# Fitting an antibody to a VbhA family antitoxin

The surface this antibody Fv covers is a group of helices and a connecting loop on a VbhA family antitoxin from Deinococcus. It mixes hydrophobic patches with polar and acidic side chains.

Target sequence: MTVALHGSTLPDTERQRRQKAVNTARASVRLEGFVLDEFVEGLYAQYVCGELELAEVVAQVQQYARRSA

Starting antibody: VH: QVQLVQSGAEVKKPGSSVKVSCKASGGSFSNAIINWVRQAPGQGLEWMGGILPVYDQTNYAQKFQGRVTITADKSTSTAYMELSSLRSEDTAVYYCARRPLTLDPTIFAFDVWGQGTTVTVSS VL: QSVLTQPPSASGTPGQRVTISCSGSSSNIGGYHVNWYQQLPGTAPKLLIYDSNKRPSGVPDRFSGSKSGTSASLAISGLQSEDEADYYCAAVDSSLSGHVFGGGIKLTVL

This is the structural model for those sequences.
């Protein structure tokens, strides 16, 4: 069983741009000695495939951070 | 706009500890890495460590490992740096600085700095 | 000593172009962007250049940055008296998993 990700409807150029942005963000955090967890990595995957826009990713990261406060 | 406001100057004796606060206003605290940088009199900038508040993850420069503790309180948007076993060479201005955690573009720079907190360690 | 190397001082006269250098290694400048900070006397550092050659809003276009190999340069054209400050280069360093700074360079405007 496979749930199709809506990211298949993004133009290839936009999906690739989003993947590069996510890869850059992950790499920068690791260079500074930090590691993203699976929840945030999941949000980044949804952004790349077009299920989330950047504003929603930011909002969900903020909500996630508040749960640990 | 985003501002970082630090606690006031401290005078400490050798062997004691100091805890400096850094309160973020005007922006999201959790979407940034908060770094601590110090500057001894007449000397350059020296990175001490940082915290990613969204995960409570810290990273310390090797020189300060074991003496520095960086924490964050997300409910008050405040980061703290505690330096223990103080020596006279720890006399410096201590800055907090923000590194935004953005996807577009990704920036490694410290775009906002606190005003600095002078810590004097003397007998 | 600082991980990134800068000369300790430089000078120029109003209207001149000055270039401030910063030398690093493959683990920092060679692989990653350089940032520049200006520190006016008695104040906190301020971001001047990010991503090696980009200016934040409010920084005049007479400030420009570049890098080549393991070295970076900050150029200031049309030098003005208010440019008298300390200038620091900075980068991430992959071997240290953290941030590194140059020792700073004091620019005097005569």
């Amino acid at each position: 069983m496979t749930v199709a990700l809506h990211g298949s409807t993004l133009p290839d150029t936009e999906r690739q741009r989003r993947q590069k942005a996510v890869n850059t963000a992950r790499a920068s955090v690791r260079l500074e000695g930090f590691v993203l967890d699976e929840f945030v990595e999941g949000l980044y995957a949804q952004y790349v495939c077009g299920e989330l826009e950047l504003a929603e990713v930011v909002a969900q990261v903020q909500q996630y951070a508040r749960r640990s406060a | 706009q985003v501002q970082l406001v630090q606690s006031g100057a401290e005078v400490k004796k050798p062997g004691s500890s100091v805890k400096v606060s850094c309160k973020a206003s005007g922006g999201s605290f959790s979407n940034a890495i908060i770094n601590w940088v110090r500057q001894a009199p007449g000397q350059g900038l020296e990175w001490m460590g940082g915290i990613l508040p969204v995960y409570d993850q810290t990273n310390y420069a090797q020189k300060f490992q074991g003496r520095v503790t960086i924490t964050a309180d997300k409910s008050t948007s405040t980061a703290y740096m505690e330096l223990s076993s103080l020596r006279s060479e720890d006399t410096a201005v201590y800055y907090c600085a923000r590194r935004p955690l953005t996807l577009d573009p990704t920036i490694f720079a410290f775009d906002v700095w606190g005003q600095g907190t002078t810590v004097t360690v003397s007998s | 000593q600082s991980v990134l190397t800068q000369p300790p001082s430089a000078s120029g006269t109003p209207g001149q172009r000055v270039t401030i250098s910063c030398s690093g290694s493959s683990s920092n400048i060679g692989g990653y962007h350089v940032n520049w900070y200006q520190q006016l006397p008695g104040t906190a550092p301020k971001l001047l250049i990010y991503d090696s050659n980009k200016r934040p809003s409010g920084v005049p276009d007479r400030f420009s940055g570049s890098k080549s190999g393991t070295s970076a340069s900050l150029a200031i054209s049309g030098l003005q008296s208010e440019d008298e400050a300390d200038y620091y280069c900075a980068a991430v360093d992959s071997s240290l998993s953290g941030h590194v700074f140059g020792g700073g360079i004091k620019l005097t405007v005569l």

Numbering runs sequentially along each chain. Initially, heavy-chain I33, L52, Q57 and N59 surround target F34, heavy-chain L103 rests against the helices, and heavy-chain R99 pairs with target E32.

All structures and outcomes here are computed, with nothing measured. Each step makes replacements in the template, the best design so far, and only improvements carry forward.

## Heavy-chain V54Y+Q57W

Q: Which direction does predicted affinity move with heavy-chain V54Y+Q57W?

A: Sharply downward. In the template's CDR-H2, V54 touches target A65, while Q57 lies against target F34 and hydrogen-bonds to the V35 backbone. Two large rings may crowd this fit, but the variant cannot be placed reliably.

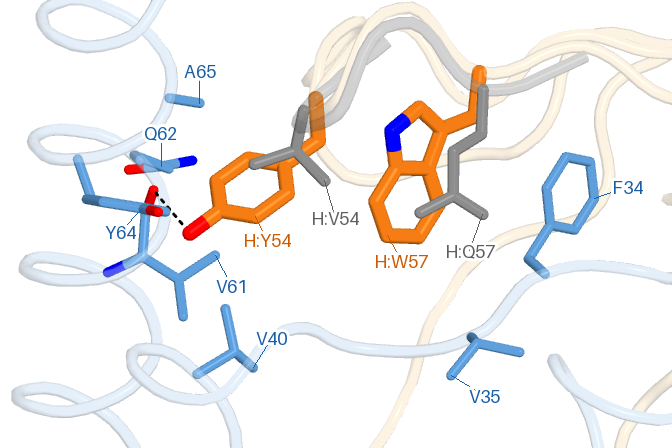
Heavy-chain V54Y+Q57W near target F34, V35 and A65, with old side chains gray, new ones orange and target residues blue. In every panel, a dashed line is a polar contact in that particular model; a bond that most other predictions lack is treated as absent in the text.

## Heavy-chain I51P+Y55T

Q: Does heavy-chain I51P+Y55T compromise predicted binding relative to the template?

A: Yes, severely. I51 only grazes target F34, whereas Y55 covers target L36, D37, V40 and Y64. No dependable binding arrangement emerges. Proline may distort CDR-H2, though its effect is inseparable from threonine's.

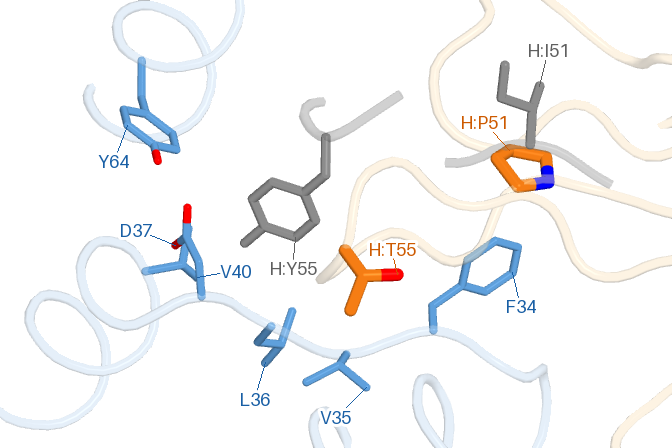
Heavy-chain I51P+Y55T laid onto the template's pose, near target F34, D37 and Y64.

## Heavy-chain I107Y + light-chain S97K

Q: If we make heavy-chain I107Y + light-chain S97K, do we lose affinity?

A: Yes, predicted affinity falls steeply. I107 has no lasting target contact, and S97 only brushes target L31, E32 and G33. These sparse contacts do not explain the loss, and the variant's placement is uncertain.

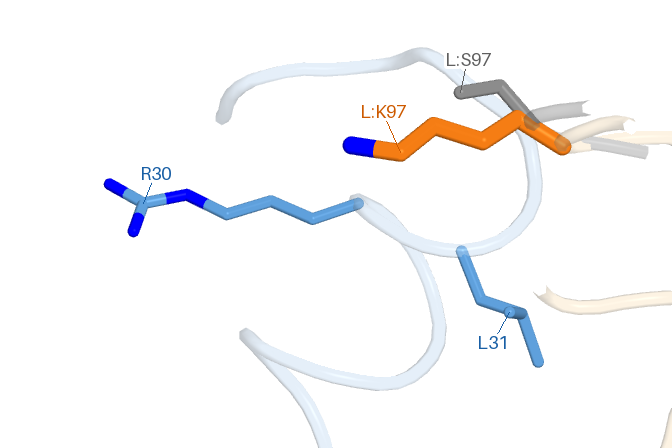
Light-chain S97K beside target R30 and L31.

## Heavy-chain I33F+L52R

Q: Does binding get worse or better with heavy-chain I33F+L52R?

A: Much worse, by prediction. Both original side chains give target F34 a nonpolar surface to rest on. Added bulk or charge could spoil it, although no trustworthy complex is available to show how.

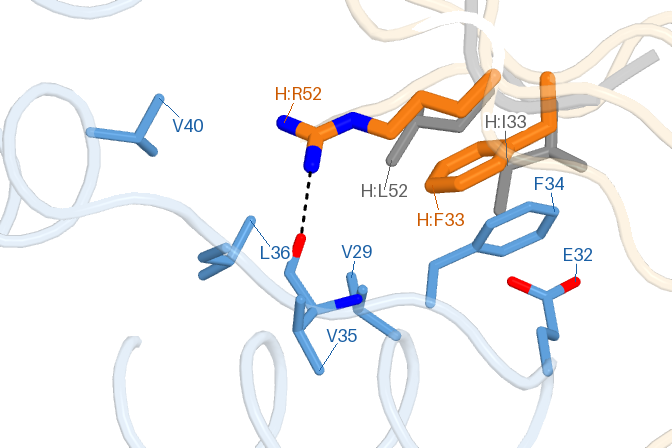
Heavy-chain I33F+L52R around target E32, F34 and L36.

## Heavy-chain Q57H + light-chain D93S

Q: Would heavy-chain Q57H + light-chain D93S lose grip on the target?

A: Yes, its modelled grip loosens. Q57 hydrogen-bonds to the target V35 backbone, while D93 hardly reaches target L31. Histidine may miss that bond, but the new contacts are unresolved.

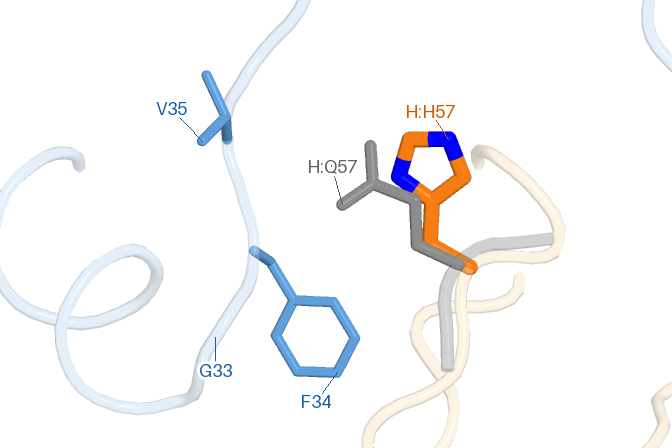
Heavy-chain Q57H beside target G33, F34 and V35.

## Heavy-chain L103F + light-chain G98V

Q: Before I order heavy-chain L103F + light-chain G98V, does it hurt binding?

A: Yes, predicted binding suffers. L103 in CDR-H3 nestles among target V22, Y44, Y47 and L54, and G98 in CDR-L3 bonds backbone to backbone with target L31. Either site may lack room for more bulk; the variant has no reliable placement.

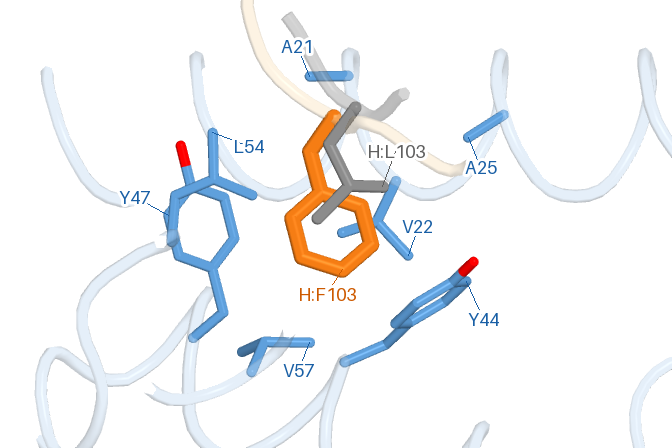
Heavy-chain L103F among target V22, Y44, Y47 and L54.

## Light-chain S97V

Q: Which way does predicted affinity move with light-chain S97V?

A: It stays about level, so serine remains. Both side chains skim target L31, E32 and G33, and valine also brushes R30. Such glancing contact probably gains little from added hydrophobicity.

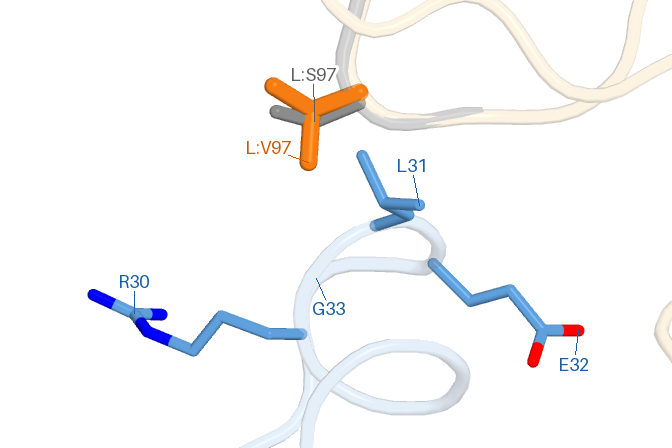
Light-chain S97V near target R30, L31, E32 and G33.

## Heavy-chain T58K + light-chain S94V

Q: Does heavy-chain T58K + light-chain S94V compromise binding?

A: Yes, it is predicted to. T58 makes only faint contact with target F34, as does S94 with target L31. With the variant's position uncertain, the contacts offer no explanation.

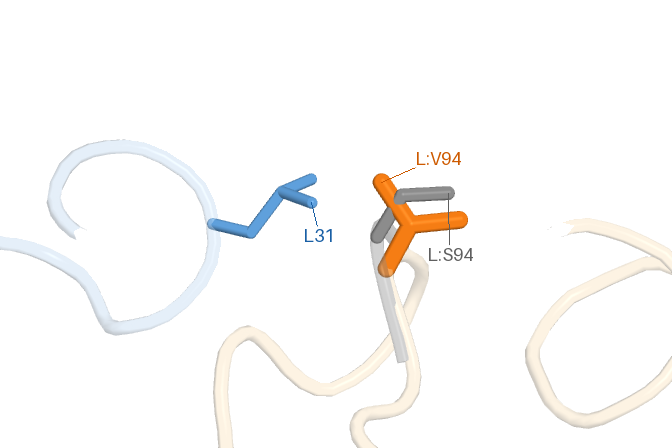
Light-chain S94V beside target L31.

## Heavy-chain T102G+I107D

Q: If we make heavy-chain T102G+I107D, do we lose affinity?

A: No, predicted affinity rises greatly, and both replacements enter the template. Position 102 still grazes target A25, and 107 still lacks a stable contact.

Elsewhere, heavy-chain N31 and V54 gain contact with target V61 and Y64, respectively. Heavy-chain Y55 leaves target Y64 and bonds to the D37 backbone, while heavy-chain F108 loses its packing against target S28. Flexible glycine or polar aspartate may let CDR-H3 settle differently.

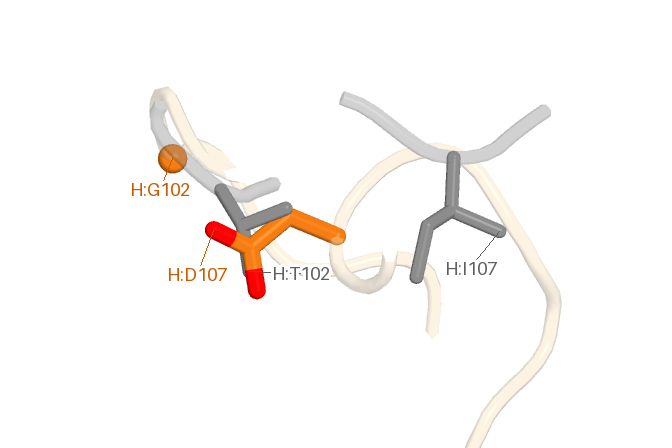
Heavy-chain T102G+I107D, with no target residue close enough to draw.

## Heavy-chain Y55D + light-chain H33Y

Q: Is binding worse or better with heavy-chain Y55D + light-chain H33Y?

A: Better, by prediction, and both carry forward. Unlike histidine, Y33 leans on and hydrogen-bonds to target S28, which heavy-chain F108 also regains. D55 gives up tyrosine's packing and hydrogen bonds and puts a negative charge near target D37. That looks unfavorable, but the two replacements' contributions cannot be separated.

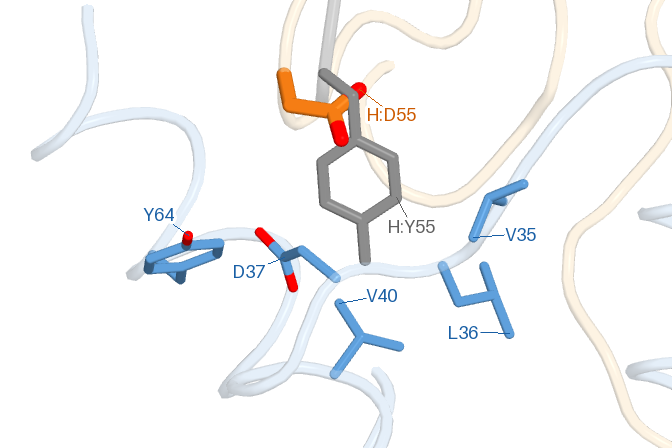
Heavy-chain Y55D near target L36, D37 and V40.

## Heavy-chain N31I + light-chain G98A

Q: Would heavy-chain N31I + light-chain G98A loosen the antibody's grip?

A: Yes, a looser grip is expected. In CDR-H1, I31 keeps asparagine's contact with target V61 but loses V58. A98 loses the backbone hydrogen bond to target L31, perhaps because that geometry favors glycine. Either loss could matter.

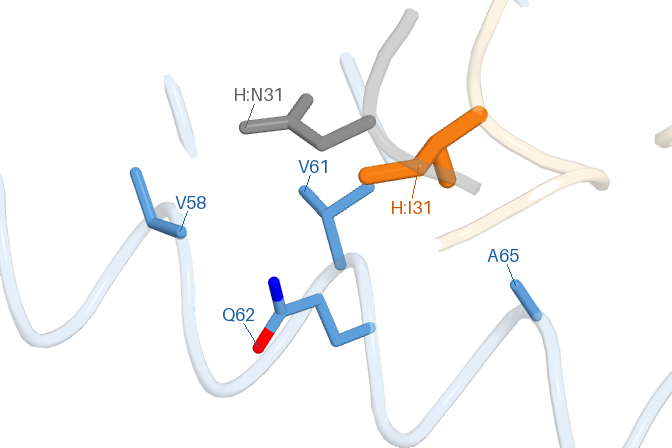
Heavy-chain N31I near target V58, V61 and Q62.

## Heavy-chain Q57H + light-chain D93F

Q: Before heavy-chain Q57H + light-chain D93F goes on the order sheet, does it hurt binding?

A: Yes, computed binding suffers. H57 stays against target F34 but drops the V35 backbone bond, and F93 loses aspartate's faint touch on target L31. Both Q57H variants fare worse, suggesting that glutamine's amide matters, though neither isolates it.

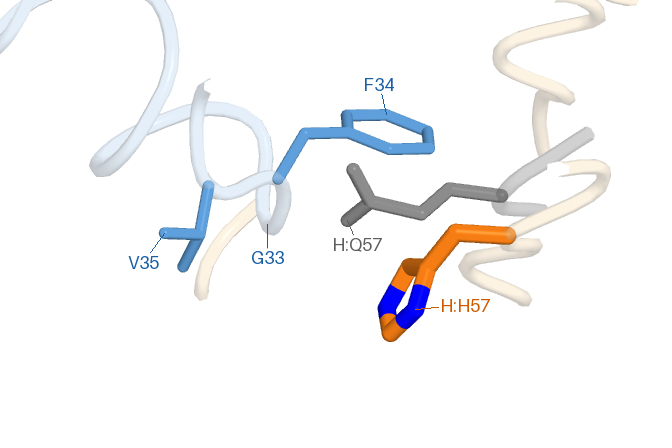
Heavy-chain Q57H next to target G33, F34 and V35.

## Light-chain Y33K

Q: Where does predicted affinity go with light-chain Y33K?

A: Essentially nowhere, and tyrosine stays. Lysine loses the hydrogen bond and packing with target S28, while heavy-chain L103 picks up target A21. Tyrosine's contacts thus appear dispensable or readily offset.

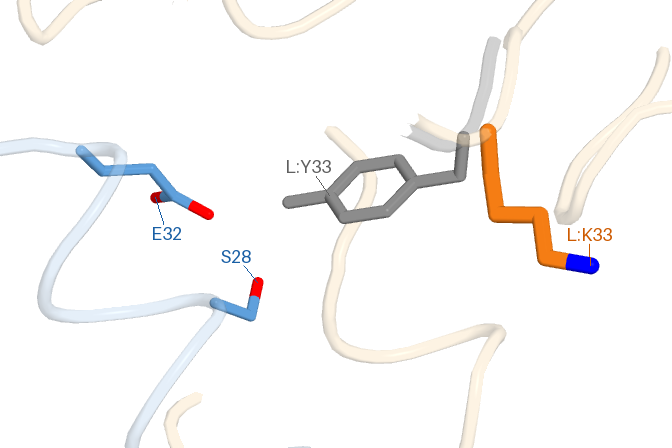
Light-chain Y33K near target S28 and E32.

## Heavy-chain L101N+F108T

Q: Does heavy-chain L101N+F108T compromise predicted binding?

A: Yes, greatly. The L101 backbone hydrogen-bonds to target Y44, and F108 spreads over target T24, A25 and S28. Polar replacements may strip CDR-H3 of hydrophobic support, although the variant's contacts cannot be determined.

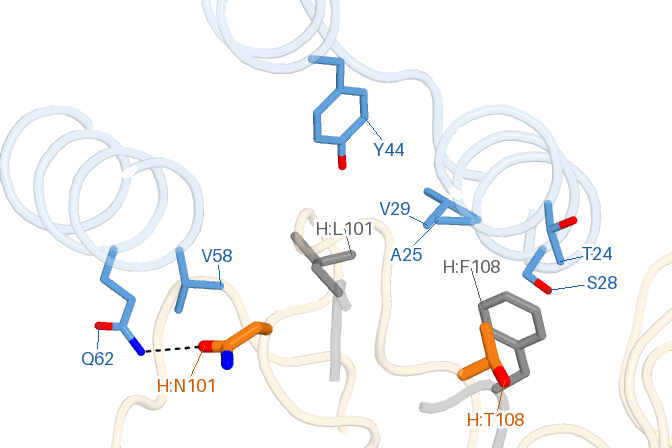
Heavy-chain L101N+F108T near target T24, A25, S28 and Y44.

## Heavy-chain T58K+L101I

Q: If we make heavy-chain T58K+L101I, do we lose affinity?

A: Yes, predicted affinity falls. K58, like threonine, merely grazes target F34. I101 meets target V29 but loses the backbone bond to Y44. Light-chain Y33 and G98 also lose their bonds to target S28 and L31, suggesting a shift across the interface.

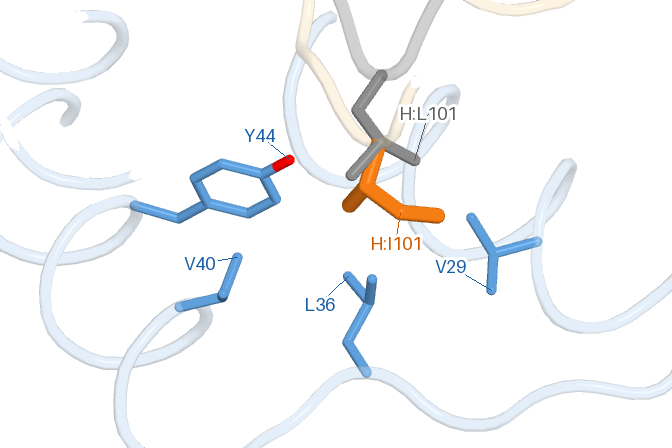
Heavy-chain L101I near target V29 and Y44.

## Heavy-chain P53V

Q: Does binding get worse or better with heavy-chain P53V?

A: Better, according to prediction, so valine joins the template. Neither residue holds a target contact, but heavy-chain S30 now packs against target Q62, and heavy-chain V54 against target V61. Removing proline's backbone constraint may help the neighboring loops fit this helix.

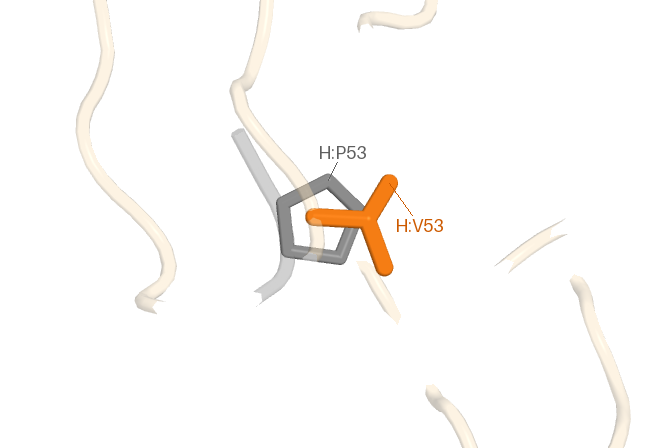
Heavy-chain P53V, with no target residue within drawing range.

## Heavy-chain R99F + light-chain V92I

Q: Would heavy-chain R99F + light-chain V92I lose grip on the target?

A: Yes, its modelled grip loosens drastically. F99 touches target S28 and E32 but cannot supply arginine's hydrogen bond or salt bridge. I92 keeps valine's contacts with target L31 and E32. Packing shifts elsewhere, and light-chain G98 loses its backbone bond. The missing charge partner is a plausible cause, though untested alone.

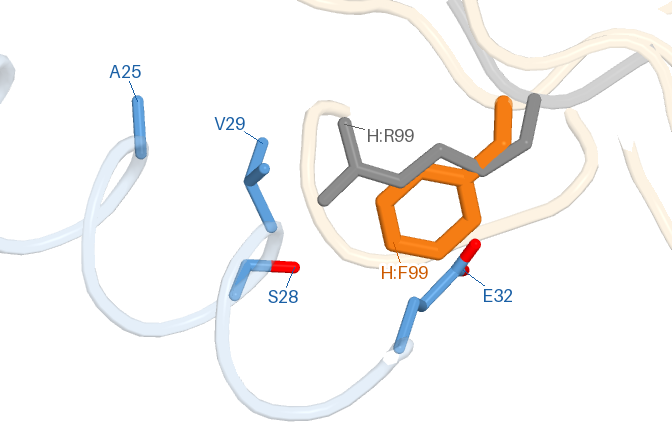
Heavy-chain R99F beside target S28 and E32.

## Light-chain Y32V

Q: Before I order light-chain Y32V, does it hurt binding?

A: No, it is predicted to be essentially neutral, and the template stands. Both side chains rest on target L31, so the ring seems unnecessary. Heavy-chain V54 loses a backbone bond to target S68 without evident cost.

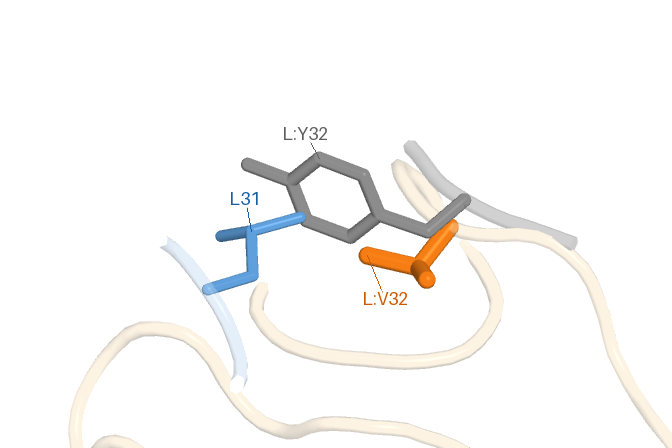
Light-chain Y32V beside target L31.

## Heavy-chain P53V+Y55D+T102G+I107D + light-chain H33Y

The best design carries these replacements and is predicted to bind far better than the start, with a confidently modelled interface.

Final antibody: VH: QVQLVQSGAEVKKPGSSVKVSCKASGGSFSNAIINWVRQAPGQGLEWMGGILVVDDQTNYAQKFQGRVTITADKSTSTAYMELSSLRSEDTAVYYCARRPLGLDPTDFAFDVWGQGTTVTVSS VL: QSVLTQPPSASGTPGQRVTISCSGSSSNIGGYYVNWYQQLPGTAPKLLIYDSNKRPSGVPDRFSGSKSGTSASLAISGLQSEDEADYYCAAVDSSLSGHVFGGGIKLTVL

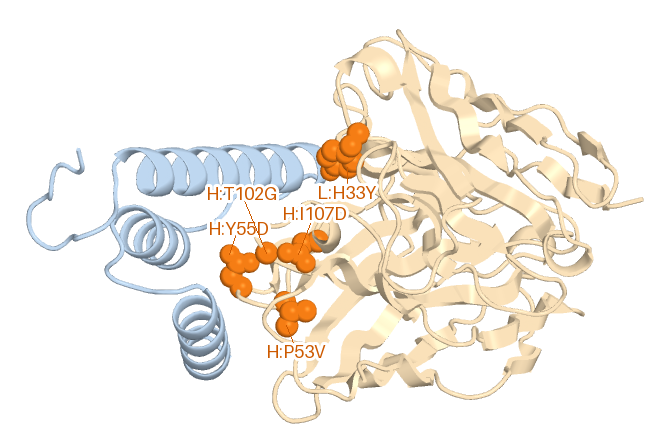
The final complex, with the target pale blue, the antibody pale orange and changed side chains as orange spheres.

## What this target wants

The predictions favor aliphatic heavy-chain I33 and L52 around target F34, leucine at heavy-chain 103 among target V22, Y44, Y47 and L54, and aromatic heavy-chain F108 across target T24, A25 and S28. Compact heavy-chain S30, N31 and V54 cover the helix around target V61.

The favored polar partners are positively charged heavy-chain R99 for target E32, the heavy-chain Q57 amide for the target V35 backbone, and light-chain G98 for the target L31 backbone. Light-chain 32, 33 and 97 tolerate the single replacements tried.

Predicted gains can also come from loop positions with little target contact, as with heavy-chain P53V and T102G+I107D. The predictions argue against crowding target F34, enlarging heavy-chain L103 or light-chain G98, making heavy-chain L101 and F108 polar, or removing the salt bridge, although each warning rests on paired replacements.